Scientist: The target is a head-tail adaptor protein from Caulobacteraceae, possibly a single domain of it, and the binder is a nanobody.

Target sequence: MTSARDLRELVTFEARREDANGDPLGPFEPVMDVWAKLVWLRGSETAVQQRLEGRQPVAIVVRSNRAARLITAAWRAVLTNDDDQVLNITSVSPARDRGFIEILAVMGGATG

Starting nanobody: EVQLVESGGGLVQAGGSLRLSCVASGITLDSSSTAWYRQPPGNERDWVATISRYFPFAADSVKGRFTVSRDNAKNTLYLQMNSLEPEDTATYYCWDFRNQIWGQGTLVTVSS

Modelled complex:
Amino acid sequence: MTSARDLRELVTFEARREDANGDPLGPFEPVMDVWAKLVWLRGSETAVQQRLEGRQPVAIVVRSNRAARLITAAWRAVLTNDDDQVLNITSVSPARDRGFIEILAVMGGATG
Amino acid sequence: EVQLVESGGGLVQAGGSLRLSCVASGITLDSSSTAWYRQPPGNERDWVATISRYFPFAADSVKGRFTVSRDNAKNTLYLQMNSLEPEDTATYYCWDFRNQIWGQGTLVTVSS
């Protein structure tokens, strides 16, 4: 069960400008900082496969407040306290625990 | 060297309006995202609105009532607050994402 005490990482969520078709028109820019829990996914076969390809899957757990509802898979997350590491968001869903949102993301990737 | 100074807070009746200002020195606001946060008495600091170089973003709880804007010539961020409610009572803070700095805050009290 996730509690507010577990939200120890400060994560910056960024969005970018899009045209009418949803295609990007500019760079990502910060919108909000949110306290989060980072769960580094290691044990599933999918997670192991991604790490072998140089990608690190992570779950970002945040409170389900009105600000967090703006975050979509078109956004990204940045760990500004950890060398500005970029987490590319793949999905956003309600967490099992009421009052939290689970944001799945991937850090890193294959060369290129 | 970087400083953010908020002003415009005060006591207002429910349904009233206020305009908050955040004057920046040492940086140019149009080169970064700048945000308003608020901290209600006894509660955590909560995101209100952000203006990036291109777009405003606002929390659902204030959407349609609060408008964030920027005057680049005056290097000033504004928050126009309309239809104020008692739950909007808080200290309002300006935040600059690039330089990671807060202003000192300005208190808004909304009475019934």
């Amino acid at each position: 069960m996730t509690s507010a005490r577990d939200l120890r990482e400060l994560v910056t969520f960024e969005a970018r400008r899009e045209d009418a078709n949803g295609d990007p028109l500019g760079p990502f820019e910060p919108v909000m900082d949110v306290w989060a829990k980072l769960v580094w996914l290691r044990g599933s076969e999918t997670a192991v496969q991604q790490r072998l390809e140089g990608r690190q899957p992570v779950a970002i757990v945040v409170r389900s407040n009105r600000a967090a509802r703006l975050i979509t898979a078109a956004w990204r997350a940045v760990l500004t306290n950890d060398d500005d590491q970029v987490l590319n968001i793949t999905s956003v869903s309600p967490a099992r625990d009421r009052g939290f949102i689970e944001i799945l993301a991937v850090m890193g990737g294959a060369t290129g | 060297e970087v400083q953010l100074v908020e002003s415009g807070g005060g006591l207002v009746q429910a349904g009233g309006s206020l305009r908050l200002s955040c004057v920046a020195s040492g940086i140019t606001l149009d080169s970064s995202s700048t945000a308003w946060y608020r901290q209600p008495p006894g509660n955590e600091r909560d995101w209100v609105a952000t203006i990036s170089r291109y777009f405003p973003f606002a929390a659902d709880s204030v959407k349609g009532r609060f408008t964030v804007s920027r005057d680049n010539a005056k290097n000033t961020l504004y928050l126009q607050m309309n239809s104020l409610e008692p739950e909007d009572t808080a200290t309002y803070y300006c935040w600059d994402f690039r330089n990671q700095i807060w202003g000192q805050g300005t208190l808004v009290t909304v009475s019934s």

Numbering is sequential along each chain, with no antibody scheme. Where is the site?

Colleague: It centers on the target's strand from E29 to D33, flanked by A15, R17 and a helix carrying R66, A67 and L70. The structures and outcomes are all model predictions, so experiments could show something different.

Scientist: What does F57→G in the nanobody's CDR2 do?

Colleague: Predicted affinity decreases sharply. F57 rests against the target's A15 and V31, and with glycine the complex cannot be modelled reliably. Removing the ring probably leaves that hydrophobic patch uncovered.

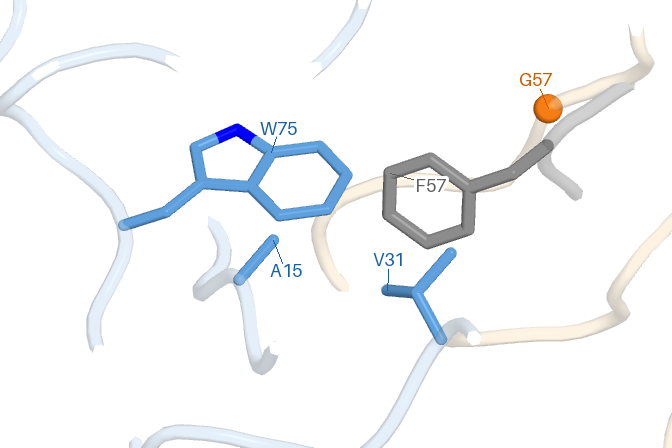
F57→G near A15 and V31, with the old side chain gray, the new one orange and target residues blue. Here and below, any dashes link polar atoms that lie close in one sampled model; the discussion ignores those that don't recur across predictions.

Scientist: And F97→E, in CDR3?

Colleague: It ranks far worse, with no dependable binding mode. F97 lies across the target's T12 and P30 through D33. Glutamate likely suits this poorly, bringing negative charge to nonpolar surface beside D33.

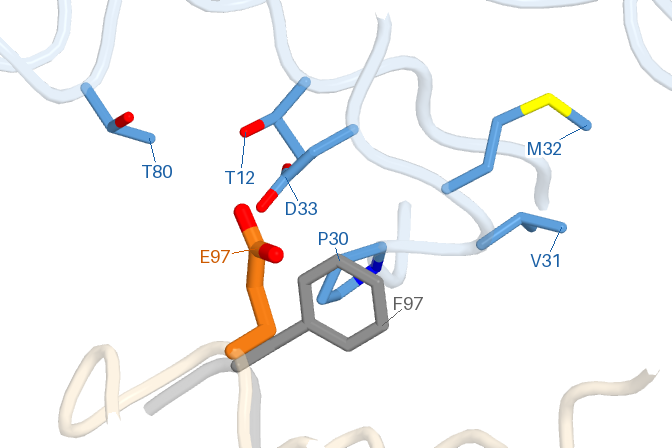
F97→E beside the target's T12 and P30 through D33.

Scientist: How about R53→E/Y54→E/F57→I in CDR2?

Colleague: Predicted affinity is much lower, and the placement is uncertain. Originally, R53 forms a salt bridge with the target's E29, and Y54 touches R17 and E29. Two acids there may be repelled by E29, but F57 loses its ring too, so the cause is unresolved.

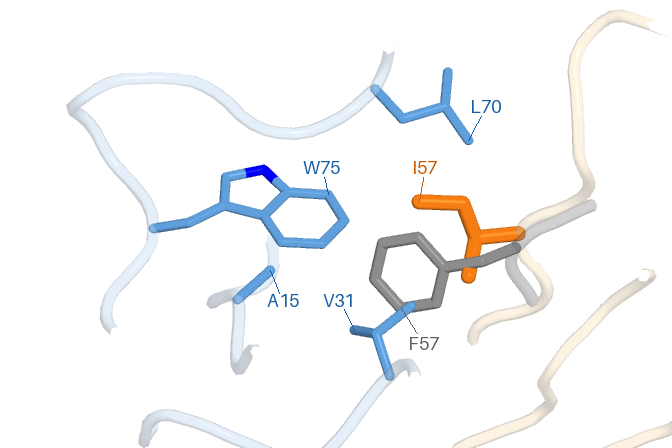
F57→I with the target's A15, V31, L70 and W75.

Scientist: What about S52→D, in the same loop?

Colleague: The mutant ranks far worse and has no convincing fit. S52 sits against the target's E29, so aspartate plausibly forces like charges together.

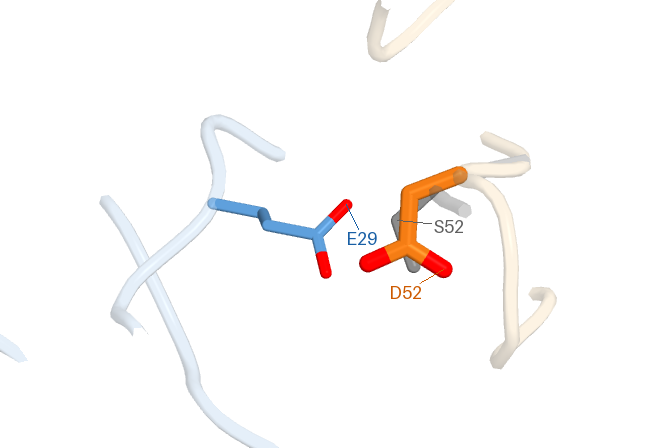
S52→D next to the target's E29.

Scientist: And S33→M/R53→D/F97→M, spanning all three CDRs?

Colleague: Predicted affinity decreases steeply, leaving the arrangement unclear. In the starting design, S33 hydrogen-bonds to the backbone of the target's P30, which methionine's side chain cannot replicate. R53's positive charge and F97's ring also go, so any of these could matter.

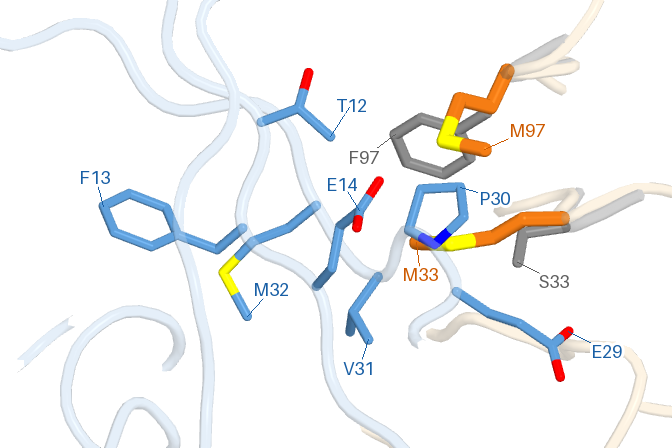
S33→M and F97→M around the target's T12, P30, V31 and M32.

Scientist: How does Y54→V/F55→Y/W95→N fare?

Colleague: Far worse in the ranking, without a trustworthy pose. Y54 and F55 originally lean on the target's R17, while W95 in CDR3 only grazes D33. Disturbing the aromatic pair may contribute, though the effects cannot be separated.

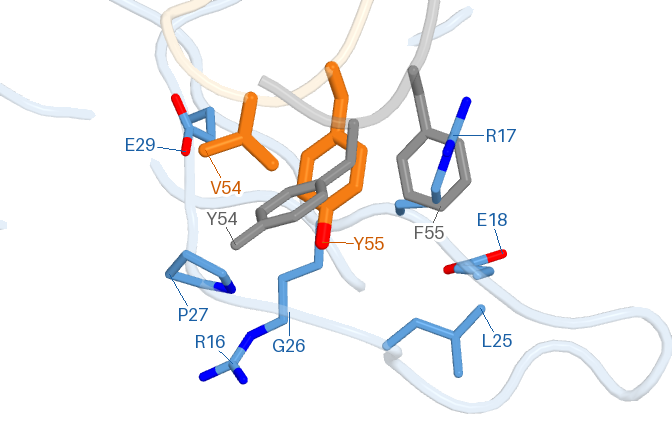
Y54→V and F55→Y near the target's R17, P27 and E29.

Scientist: What happens with F97→Y?

Colleague: Predicted affinity increases, making this the best design so far. Tyrosine keeps an aromatic ring on the target's P30 and V31 but gives up T12, M32 and D33. The contacts don't explain the gain.

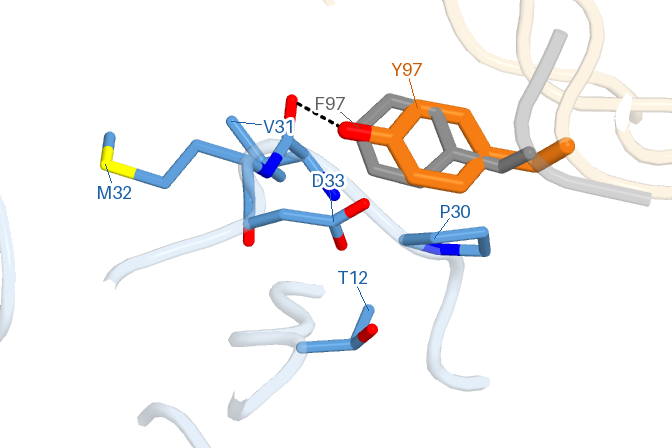
F97→Y with the target's T12 and P30 through D33.

Scientist: Building on that, Y54→R?

Colleague: It ranks far worse. Y54 now lies against the target's P27 and E29, with its backbone hydrogen-bonded to E29. Arginine makes no lasting contact here, despite its complementary charge.

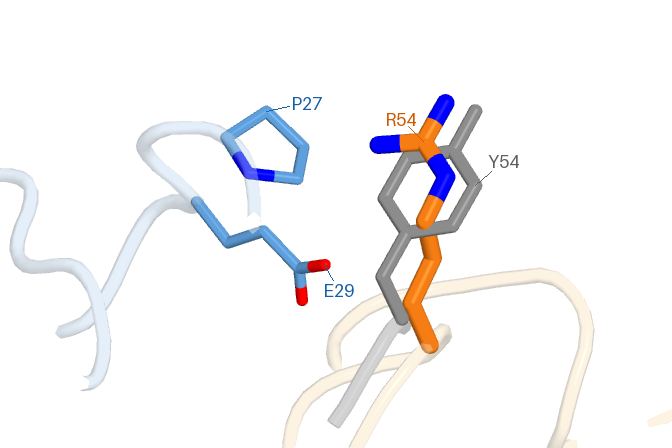
Y54→R beside the target's P27 and E29.

Scientist: And T50→S/F55→Y/Y97→E?

Colleague: Predicted affinity is far lower, with no settled binding mode. T50 in CDR2 normally touches the target's V31 and bonds to its backbone, and serine offers less surface. Glutamate at 97 is a suspect, given its earlier result, but isn't isolated here.

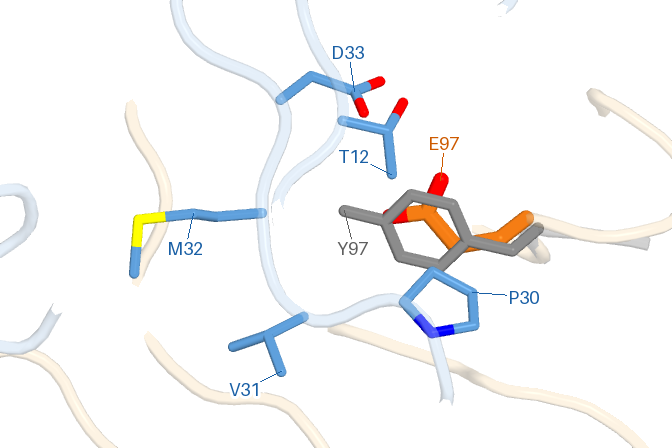
Y97→E near the target's T12 and P30 through D33.

Scientist: What does F55→Y do alone?

Colleague: Predicted affinity decreases greatly, and the pose becomes unreliable. F55 rests on the target's R17, and the added hydroxyl may be hard to accommodate. This substitution could also account for the losses in both earlier mutants containing it.

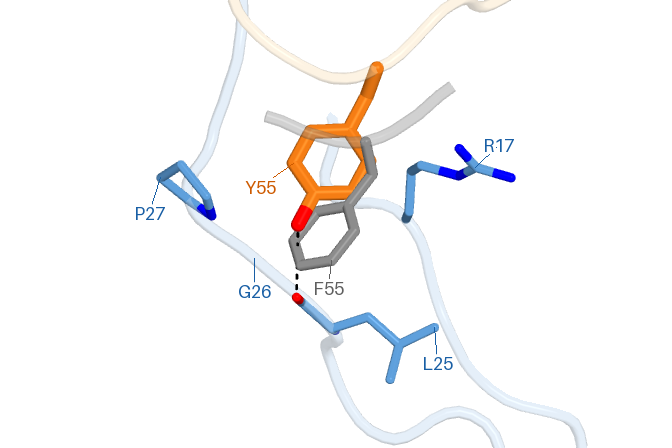
F55→Y with the target's R17, L25, G26 and P27.

Scientist: How about R53→E/Y54→R/P56→I in CDR2?

Colleague: This ranks better and becomes the best design so far. R54 touches the target's P27 and forms a salt bridge with E29. Position 53 loses its backbone bond to E29, and 56 stays out of contact. F55 moves from R17 to E29 and V31, and framework E44 gains a hydrogen bond to the target's W35. Since Y54→R alone ranks far worse, its neighbors apparently matter, perhaps by positioning the arginine.

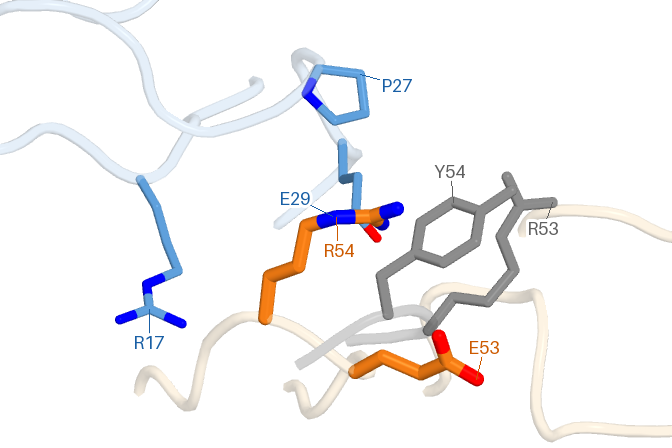
R53→E and Y54→R near the target's R17, P27 and E29.

Scientist: From there, S33→A/R54→K/F57→Y?

Colleague: Predicted affinity is much lower, and no clear placement emerges. Alanine lacks the hydroxyl S33 offers the target's P30 backbone, lysine may pair differently with E29, and tyrosine brings a polar group toward A15, V31 and W75. Any could be responsible.

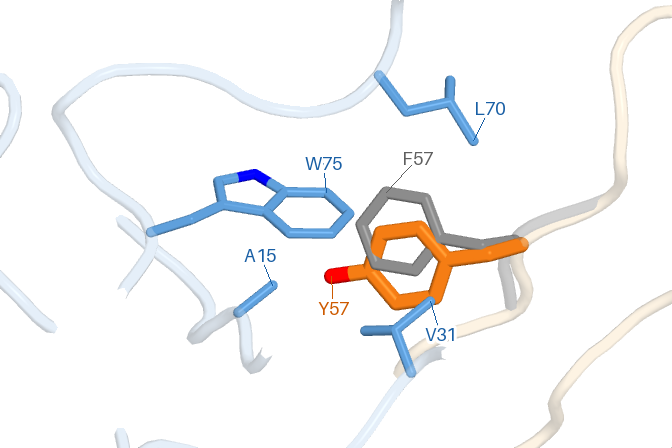
F57→Y among the target's A15, V31, L70 and W75.

Scientist: And L29→V/T34→I in CDR1, together with F55→L?

Colleague: Predicted affinity is higher, giving a new best design so far. Where F55 touches the target's E29 and V31, L55 nestles against A15, R16, R17 and E29, bonding to E29 through its own backbone. The pose shifts: S33 switches its hydrogen bond from P30 to V31, and in the framework D46 gains a salt bridge with R66 while Y37 loses its bond to D33. Leucine may fit better, although the CDR1 substitutions, which make no steady contact, could help indirectly.

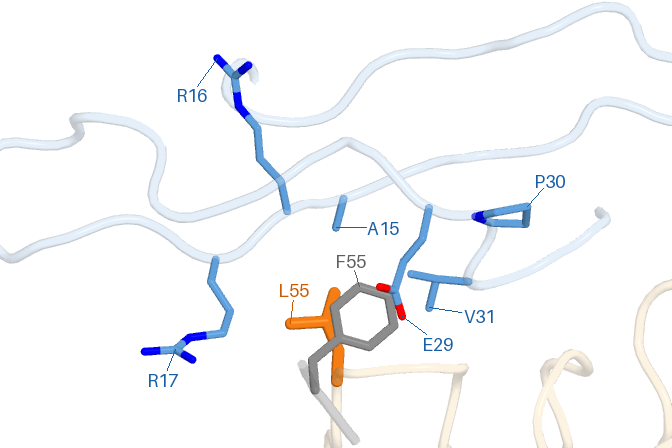
F55→L against the target's A15, R16, R17 and E29.

Scientist: What does D30→R/Y97→L/Q100→K do to that design?

Colleague: Predicted affinity is essentially unchanged, so these aren't kept. L97 extends tyrosine's contact with the target's M32 and D33 to P30 and V31. K100 in CDR3 trades glutamine's hydrogen bonds with W35 and the D33 backbone for one with T12 and a salt bridge to D33. R30 stays off the interface. The pose shifts and the R66 salt bridge disappears, so gains and losses may cancel.

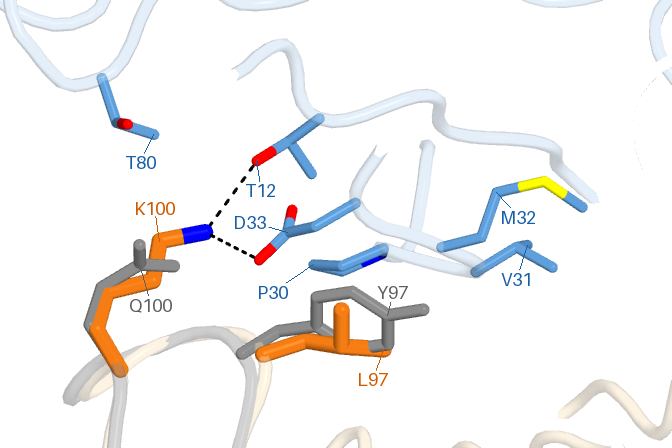
Y97→L and Q100→K near the target's T12, M32, D33 and T80.

Scientist: And R54→N/L55→R/Y97→R?

Colleague: The mutant ranks far worse and cannot be placed with confidence. Asparagine cannot keep the salt bridge to the target's E29, R55 may be repelled by R17, and R97 replaces the ring on M32 with a charge. Their separate shares are unknown.

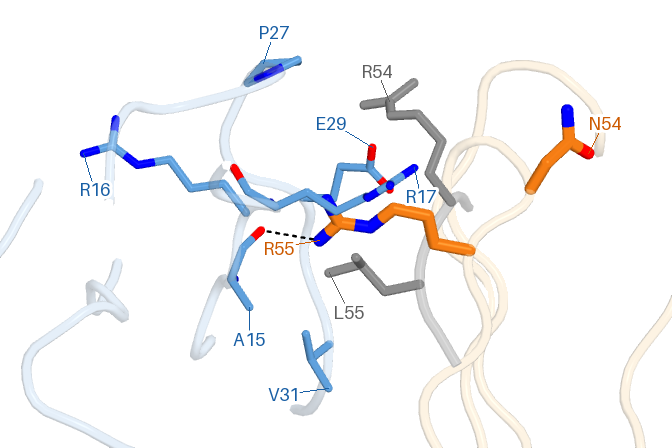
R54→N and L55→R around the target's R17, P27 and E29.

Scientist: What about S33→R/S52→K/L55→I?

Colleague: Predicted affinity decreases sharply, and the nanobody adopts a different pose. R33 leaves the target's V31 for T12, T80 and a salt bridge with D33. K52 loses serine's hydrogen bond to E29, and I55 touches only P30. Long side chains may not fit where the serines sit.

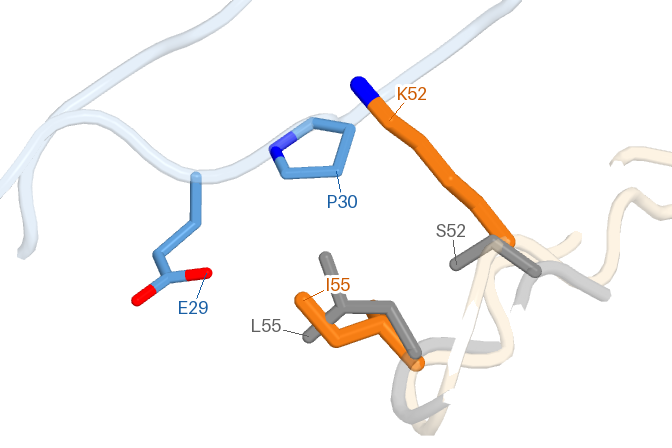
S52→K and L55→I with the target's E29 and P30.

Scientist: Which design is best overall?

Colleague: The one carrying L29→V/T34→I/R53→E/Y54→R/F55→L/P56→I/F97→Y. It ranks far better than the start, and its interface is confidently predicted.

Final nanobody: EVQLVESGGGLVQAGGSLRLSCVASGITVDSSSIAWYRQPPGNERDWVATISERLIFAADSVKGRFTVSRDNAKNTLYLQMNSLEPEDTATYYCWDYRNQIWGQGTLVTVSS

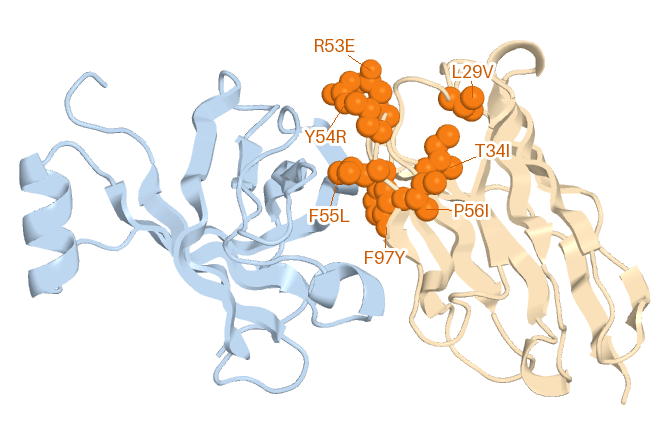
The final complex, with the target pale blue, the nanobody pale orange and side chains differing from the start as orange spheres.

Scientist: So what does this target want from a binder?

Colleague: The predictions favor polar partners along its central strand, with nonpolar cover alongside. The nanobody's small S33 and S52 hydrogen-bond to V31's backbone and E29, respectively. R54 pairs with E29, though it is favored only alongside E53 and I56. R98 and Q100 engage D33, and D46 pairs with R66.

For nonpolar contact, the models favor L55 by A15 and R17, F57 on V31, L70 and W75, and Y97 on M32, with leucine tolerated at 97 in combination. Framework W47 covers the target's helix.

They disfavor acids at 52 and 97, tyrosine at 55 and stripping the side chain from 57. Bulk at 33 also looks risky, though it appears only with other substitutions.